# Reworking a minibinder against a DUF4352 protein

A phenylalanine on one of the target's strands lies within reach of both a strand and a helix of the starting binder. The target is a DUF4352 domain-containing protein from Cytophagia, possibly just one domain of it, and the binder is an 89-residue minibinder.

Target sequence: MLRKFSFFAFTTALLWSCGDQKIDTTKAREEMESREIKVVSDAQIIEQAMKLGGEVAEKFQVSETEEGFEVAFGTDSTYQSSFYLFDEANELSGKELQLFQAYNYNRKNGIASEPNVQKLEEGKTLLYTKPMSFKDSTIGMWSIKFSRKQIVLSID

Starting binder: QSLVLFLDPIEISKNDGNLTFTIRFRFRSKKKTKKALRAFKKLFQKSYNHLNKAAAKAKKKGLSPKQVKKKIKLFFFFFFRRRRRRRRR

Structure prediction before any mutation:
């Protein structure tokens, strides 16, 4: 069962991410902080992530046909996208799980849900979520992740 | 009840140095939404993961859109072998 594979991959990622990258930081850190302040604010990044996430989600189309349904989607290498159905088990955690549960609560209570952007990893990753709808019913949640760098590059 | 799947031609474009894929699946099920949605979820996640890996590899190696399209067609060809497209009536 490769669901345990995500647990195993987490162990592998520890080897990759936990490497002590004590960069000589004085100058590099100052340049990075200066660039972020100088070029783009957090509010602009969140707004842009909301825009890009909406565009990605629009590439995904689910429509009813005479005998069933039709799905179109687009993807590229600049983001990670997943979706989660409310009536299936998942291994979500953290803010993704919180949003998934909030969307499901809203669905159960007849409350409309809106797209959302959250900062992850101290702002290095932007999480866009949107309710996934089919036949006027919310059936799950889209989850789209962008790197902060990709968001900044897209702003011009 | 049977679930019939069609795959439309894959569209690939290049935008700002990135390859963008557009794939359309058509599902037919005389009954049910839950079974069809579960089949869709499995198909989507496998296709998306494969497309992302192919796109990342293509960007790293500088592969042409035609080379990438061929690899993606082979992936979907094996996926659809159990049910021949468009033959069913």

That phenylalanine is the target's F73, and the binder meets it with F25 on strand 3 and with F44 and Y48 on helix 1. Each candidate below is made from the best design so far, called the parent, and compared with it. Every structure and binding effect here is computed, so however believable, none has been measured.

## I23→Q and F25→E

This candidate is inferior by the score and has no reliable pose. In the parent, both positions on the binder's strand 3 face the target's F73: I23 grazes it and F25 rests against it. Polar and charged groups are probably poor partners for that ring, though the two substitutions cannot be judged separately.

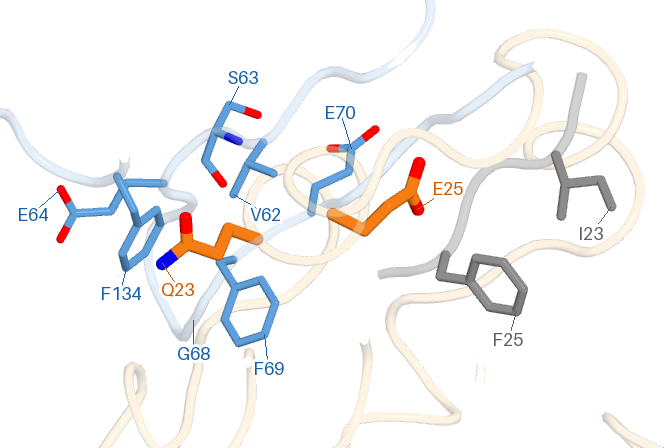
I23→Q and F25→E laid onto the parent's pose near target V62, E64, F69 and E70, with old side chains gray, new ones orange and target residues blue. Throughout, dashed lines are the polar contacts of just the one model drawn; only those that persist from model to model count as bonds in the text.

## F44→Q

Glutamine at this helix 1 position is inferior by the score. The binder's F44 lies against the target's F73 and F83, whereas Q44 yields no dependable placement. An amide may be costly among aromatic rings, where it would find few hydrogen-bond partners.

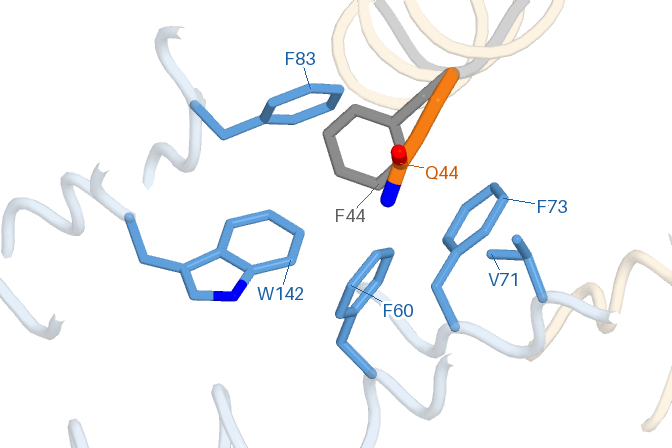
F44→Q laid onto the parent's pose, with target F60, V71, F73, F83 and W142.

## I23→A and K42→S

Together these substitutions are superior by the score, and the candidate becomes the parent. Where I23 only brushed the target's F73, A23 packs against it and forms a backbone-to-backbone hydrogen bond, as paired strands do. On helix 1, K42 had no steady partner, but S42 hydrogen-bonds to the target's E88.

The pose shifts. Binder L19 gains a backbone bond with target S77 and binder Q45 reaches target F83, while binder A36 and R38 lose contacts. Better strand pairing is a plausible explanation, but neither substitution can claim the gain alone.

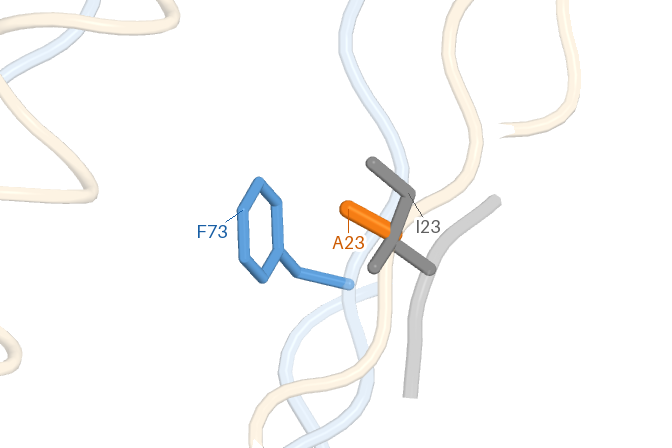
I23→A beside the target's F73.

## R24→H

By the score, histidine is inferior here. R24, on the binder's strand 3, forms a salt bridge with the target's E70. The shorter, mostly uncharged H24 loses it and merely skims target F73. The pose moves and binder S29 loses its backbone bond with target E67, suggesting that the charge pair helps align the strands.

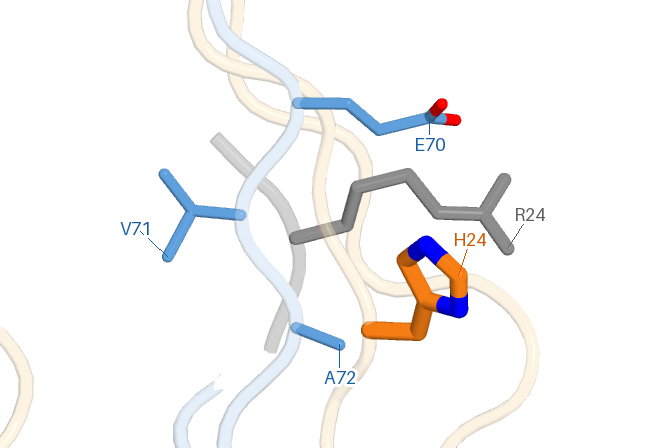
R24→H with target E70, V71 and A72.

## K59→S

The serine candidate is inferior by the score. K59, on the binder's helix 1, leans on the target's S77 in a loop, and with S59 the pose becomes uncertain. Serine may be too short to reach, although that modest contact does not fully explain the result.

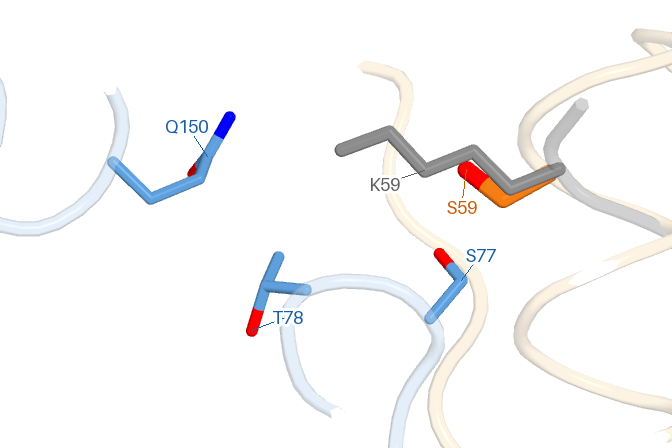
K59→S laid onto the parent's pose, near target S77, T78 and Q150.

## K41→Y

The score puts this candidate about level with the parent, which is retained. K41 on helix 1 lies against the target's L85 and I139. Y41 keeps both and adds target F134, while binder F40 reaches target V62. Lysine's hydrocarbon stem apparently serves this nonpolar patch about as well as a ring.

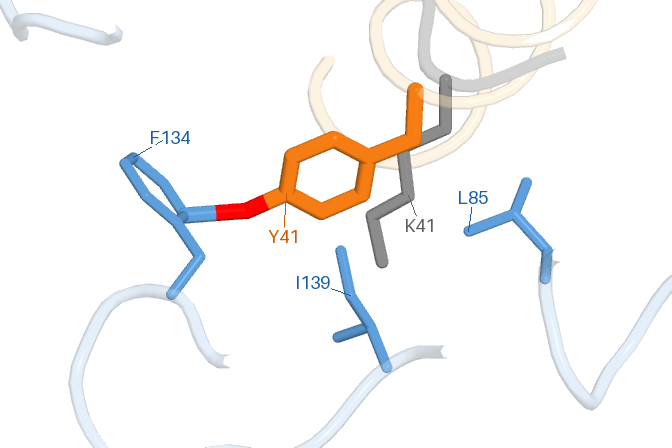
K41→Y among target L85, F134 and I139.

## T22→I and Q45→L

This pair is far inferior by the score, leaving no credible pose. The binder's T22, on strand 3, only grazes target F73 and G74. Its Q45, on helix 1, packs along target F83, Y84 and L85 and hydrogen-bonds to the L85 backbone. Leucine cannot make that bond, which is a likely cost, but T22→I may also contribute.

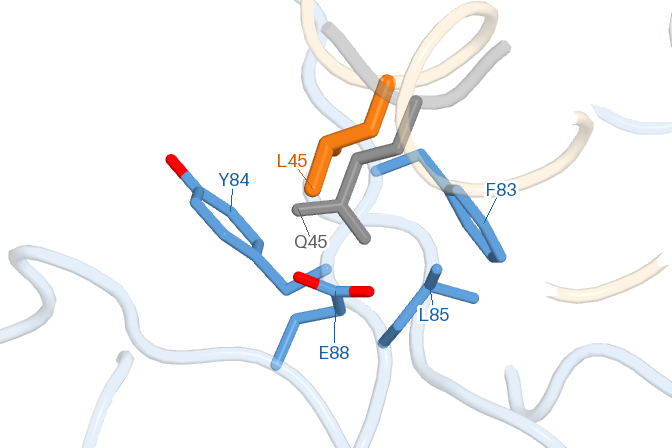
Q45→L with target F83, Y84, L85 and E88.

## Q45→I

Isoleucine, introduced alone, is inferior by the score, and the complex again cannot be placed reliably. It has no polar tip to replace glutamine's bond to the backbone of target L85, and its early branching suits a helix less well. A hydrophobic side chain seems insufficient here, even beside hydrophobic target residues.

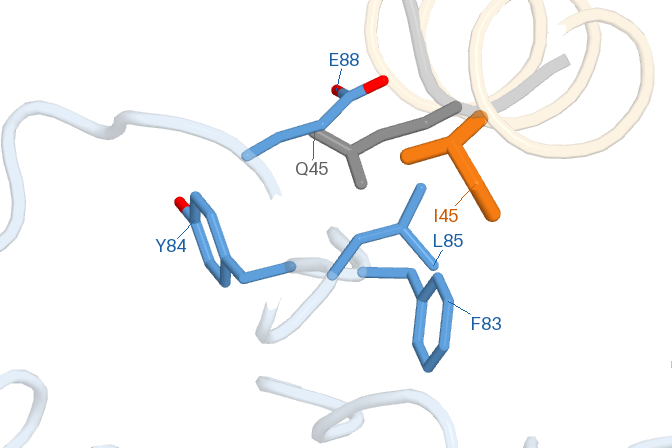
Q45→I beside target F83, Y84, L85 and E88.

## L19→H

This substitution on strand 3 proves inferior by the score. The binder's L19 hydrogen-bonds to the target's S77 through its backbone, and H19 gives no trustworthy pose. Histidine has the same backbone atoms, so the contacts do not explain the loss. The side chain might influence how the strand sits.

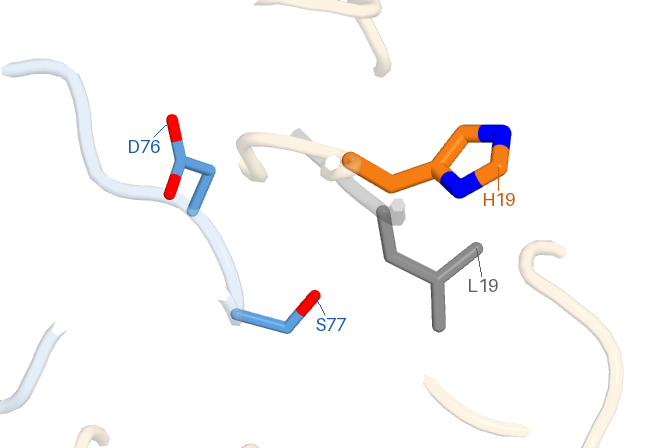
L19→H laid onto the parent's pose, next to target D76 and S77.

## F21→Y

Adding one hydroxyl makes the candidate inferior by the score. F21, on the binder's strand 3, packs against the target's T75 and pairs with its backbone, while Y21 leaves the pose unresolved. The hydroxyl may lack room or a partner, either at the interface or within the binder.

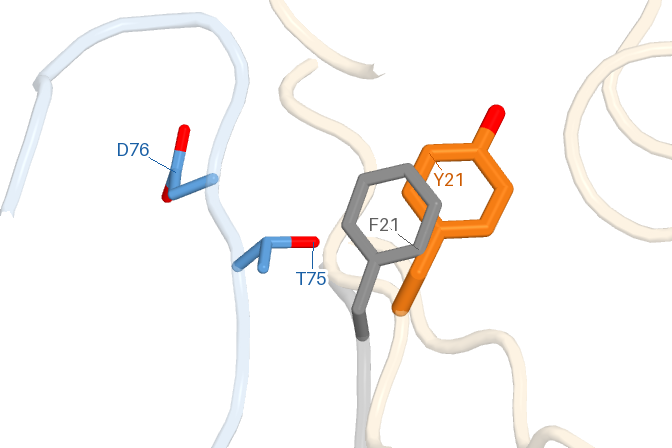
F21→Y with target T75 and D76.

## L37→E

Glutamate is superior by the score and is carried into the new parent. L37 on helix 1 touched the target's F69. E37 keeps that contact, adds target F134 and forms a salt bridge with target K135. The position appears to suit a side chain whose stem lies on rings while its tip reaches a positive charge. The gain comes even though binder S42 loses its bond to target E88.

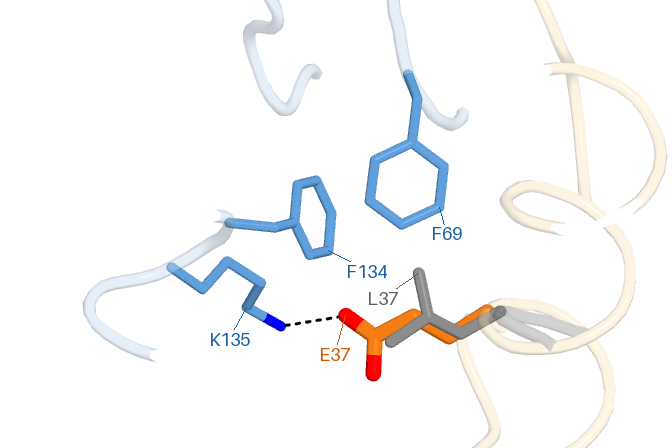
E37, replacing L37, with target F69, F134 and K135.

## E37→Q and Q45→L

The combination is far inferior by the score, with no convincing pose. E37→Q removes the charge that pairs with the target's K135. Q45→L removes the amide that, in this parent, hydrogen-bonds to the target's N90. Either could matter, and the result fits the earlier losses with nonpolar side chains at binder position 45.

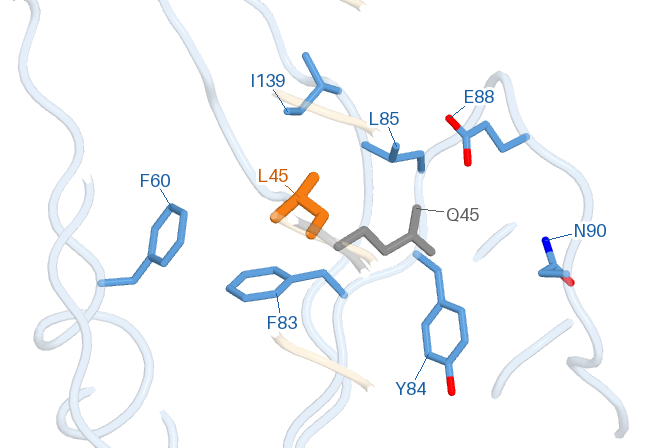
Q45→L near target F83, Y84, L85, E88 and N90.

## F44→A

The alanine candidate is far superior by the score and takes over as parent. The binder's F44 was pressed against the target's F60, V71, F73 and F83, yet A44 only lightly touches V71 and F83. Elsewhere, binder Y48 gains target F60, binder K32 reaches target F69, and binder S42 recovers its bond to target E88.

One reading is that the large ring crowded an already aromatic surface, and removing it lets neighbouring residues settle. Glutamine, tried on an earlier parent, would have kept much of the bulk while adding polarity. A residue with many contacts is not necessarily the best fit.

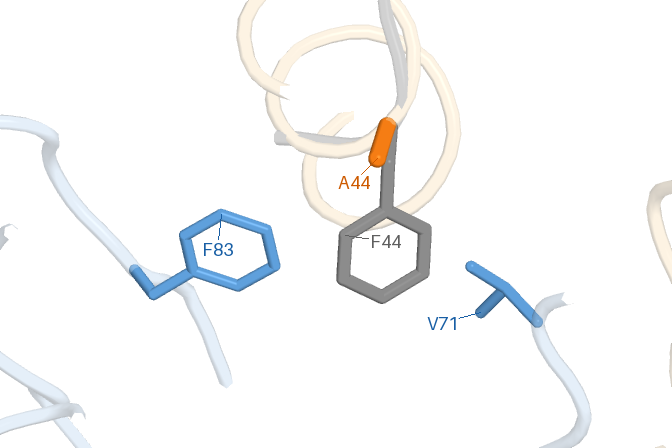
F44→A near target V71 and F83, with the old binder laid onto the new pose.

## Q45→R

Arginine is roughly equivalent by the score, so Q45 stays. R45 still packs against the target's F83 and L85. It gives up target Y84 and the hydrogen bonds to target L85 and N90, but gains a salt bridge with target E88. With leucine and isoleucine in mind, this suggests that the position needs a long stem and a polar tip, with some freedom in the partner.

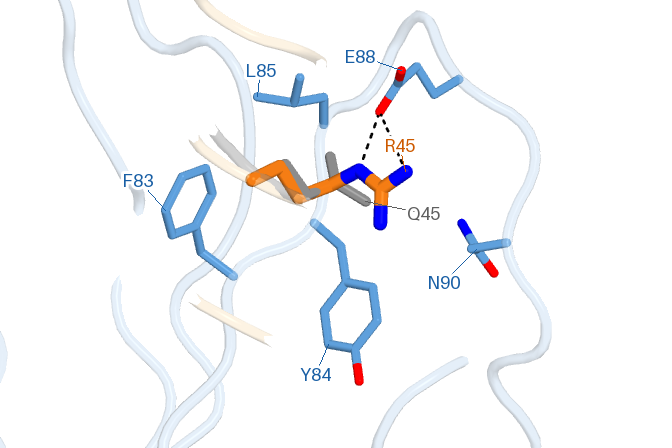
Q45→R among target F83, Y84, L85, E88 and N90.

## A23→V

The score shows little difference, and the parent keeps alanine. V23 preserves both the packing and the backbone bond with the target's F73, while a few contacts elsewhere are traded for others. This strand position evidently has room for a somewhat larger nonpolar group, without a predicted benefit.

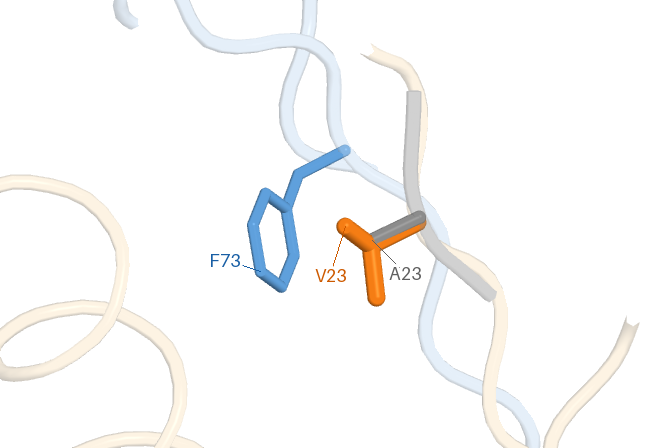
A23→V against the target's F73.

## F40→E

This candidate is far inferior by the score. F40, on helix 1, sits among the target's V62, F69, V71 and F134, and E40 retains only F69. Binder L19 and A23 also lose their backbone bonds with target S77 and F73. A carboxylate in this hydrophobic hollow probably dislodges an anchor that supports the strand pairing. Unlike E37, it finds no salt bridge.

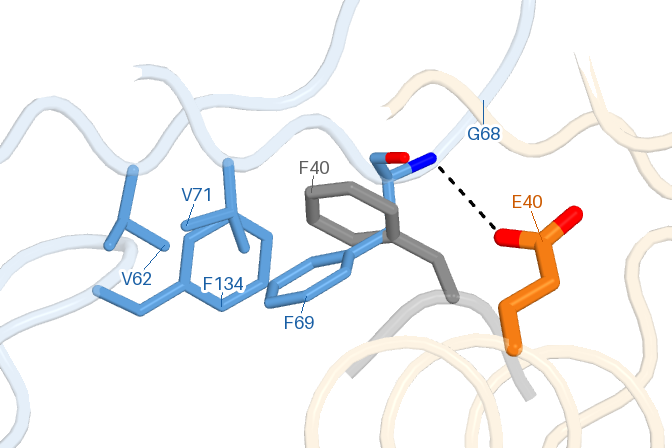
F40→E with target V62, G68, F69, V71 and F134.

## Y48→W and K60→M

These substitutions are far inferior by the score, and the parent stands. On helix 1, Y48 contacts the target's F60, F73, S81, S82, F83 and W142 and hydrogen-bonds to S81. W48 keeps all of these, adding target G74 and a bond to the S81 backbone. Neither K60 nor M60 of the binder steadily touches the target.

The local contacts do not account for the drop. Farther away, binder R24 loses its salt bridge with target E70 and binder F27 leaves target F69. The larger ring may disturb the strand, but an effect of K60→M cannot be excluded.

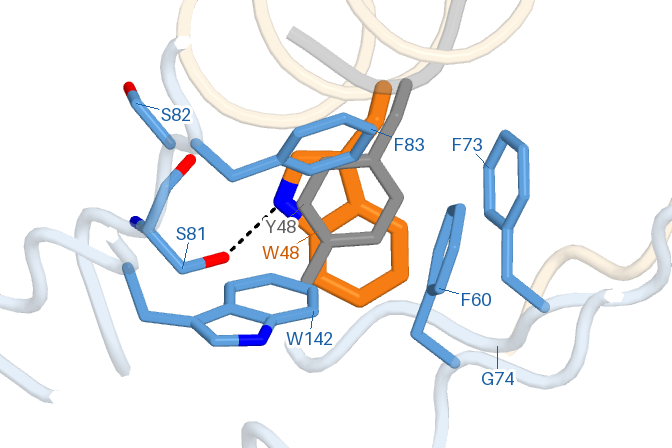
Y48→W among target F60, F73, G74, S81, S82, F83 and W142.

## The resulting design

The best design carries I23→A, L37→E, K42→S and F44→A. It is far superior to the start by the score, and its interface is predicted with confidence.

Final binder: QSLVLFLDPIEISKNDGNLTFTARFRFRSKKKTKKAERAFKSLAQKSYNHLNKAAAKAKKKGLSPKQVKKKIKLFFFFFFRRRRRRRRR

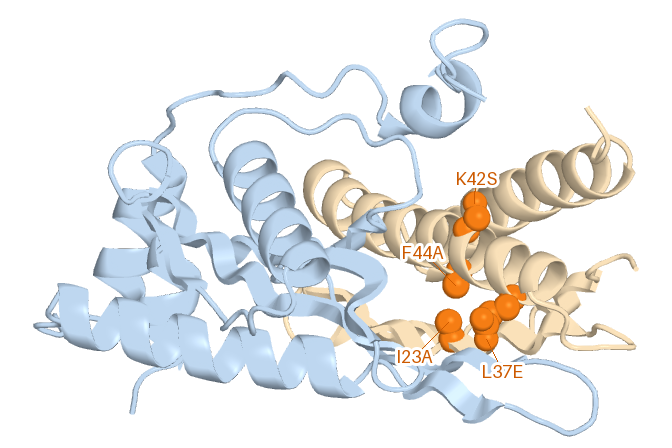
The whole final complex, with the target pale blue, the binder pale orange and side chains that differ from the start as orange spheres.

## What the target wants from a binder

The predictions favor a strand that pairs with the target's backbone, backed by a helix covering its aromatic surface. Binder positions 19, 21, 23, 25, 27 and 29 pair with target S77, T75, F73, V71, F69 and E67, respectively. Along this binder strand, the favored side chains are leucine at 19, phenylalanine at 21, alanine or valine at 23, and arginine at 24 opposite target E70.

On the binder's helix, the models favor F40 in the hydrophobic hollow, a small alanine at 44, and Y48 among the target's rings. Around them, position 37 does best with an acid facing target K135, and 45 with glutamine or arginine. Position 41 accepts lysine or tyrosine, and lysine is preferred to serine at 59.

The predictions argue against a charge at binder position 40, glutamine or a bulky ring at 44, nonpolar replacements at 45, and polar replacements at 23 and 25 together. Extra contacts alone do not improve predicted binding, so any added bulk should leave the strand pairing and its salt bridges intact.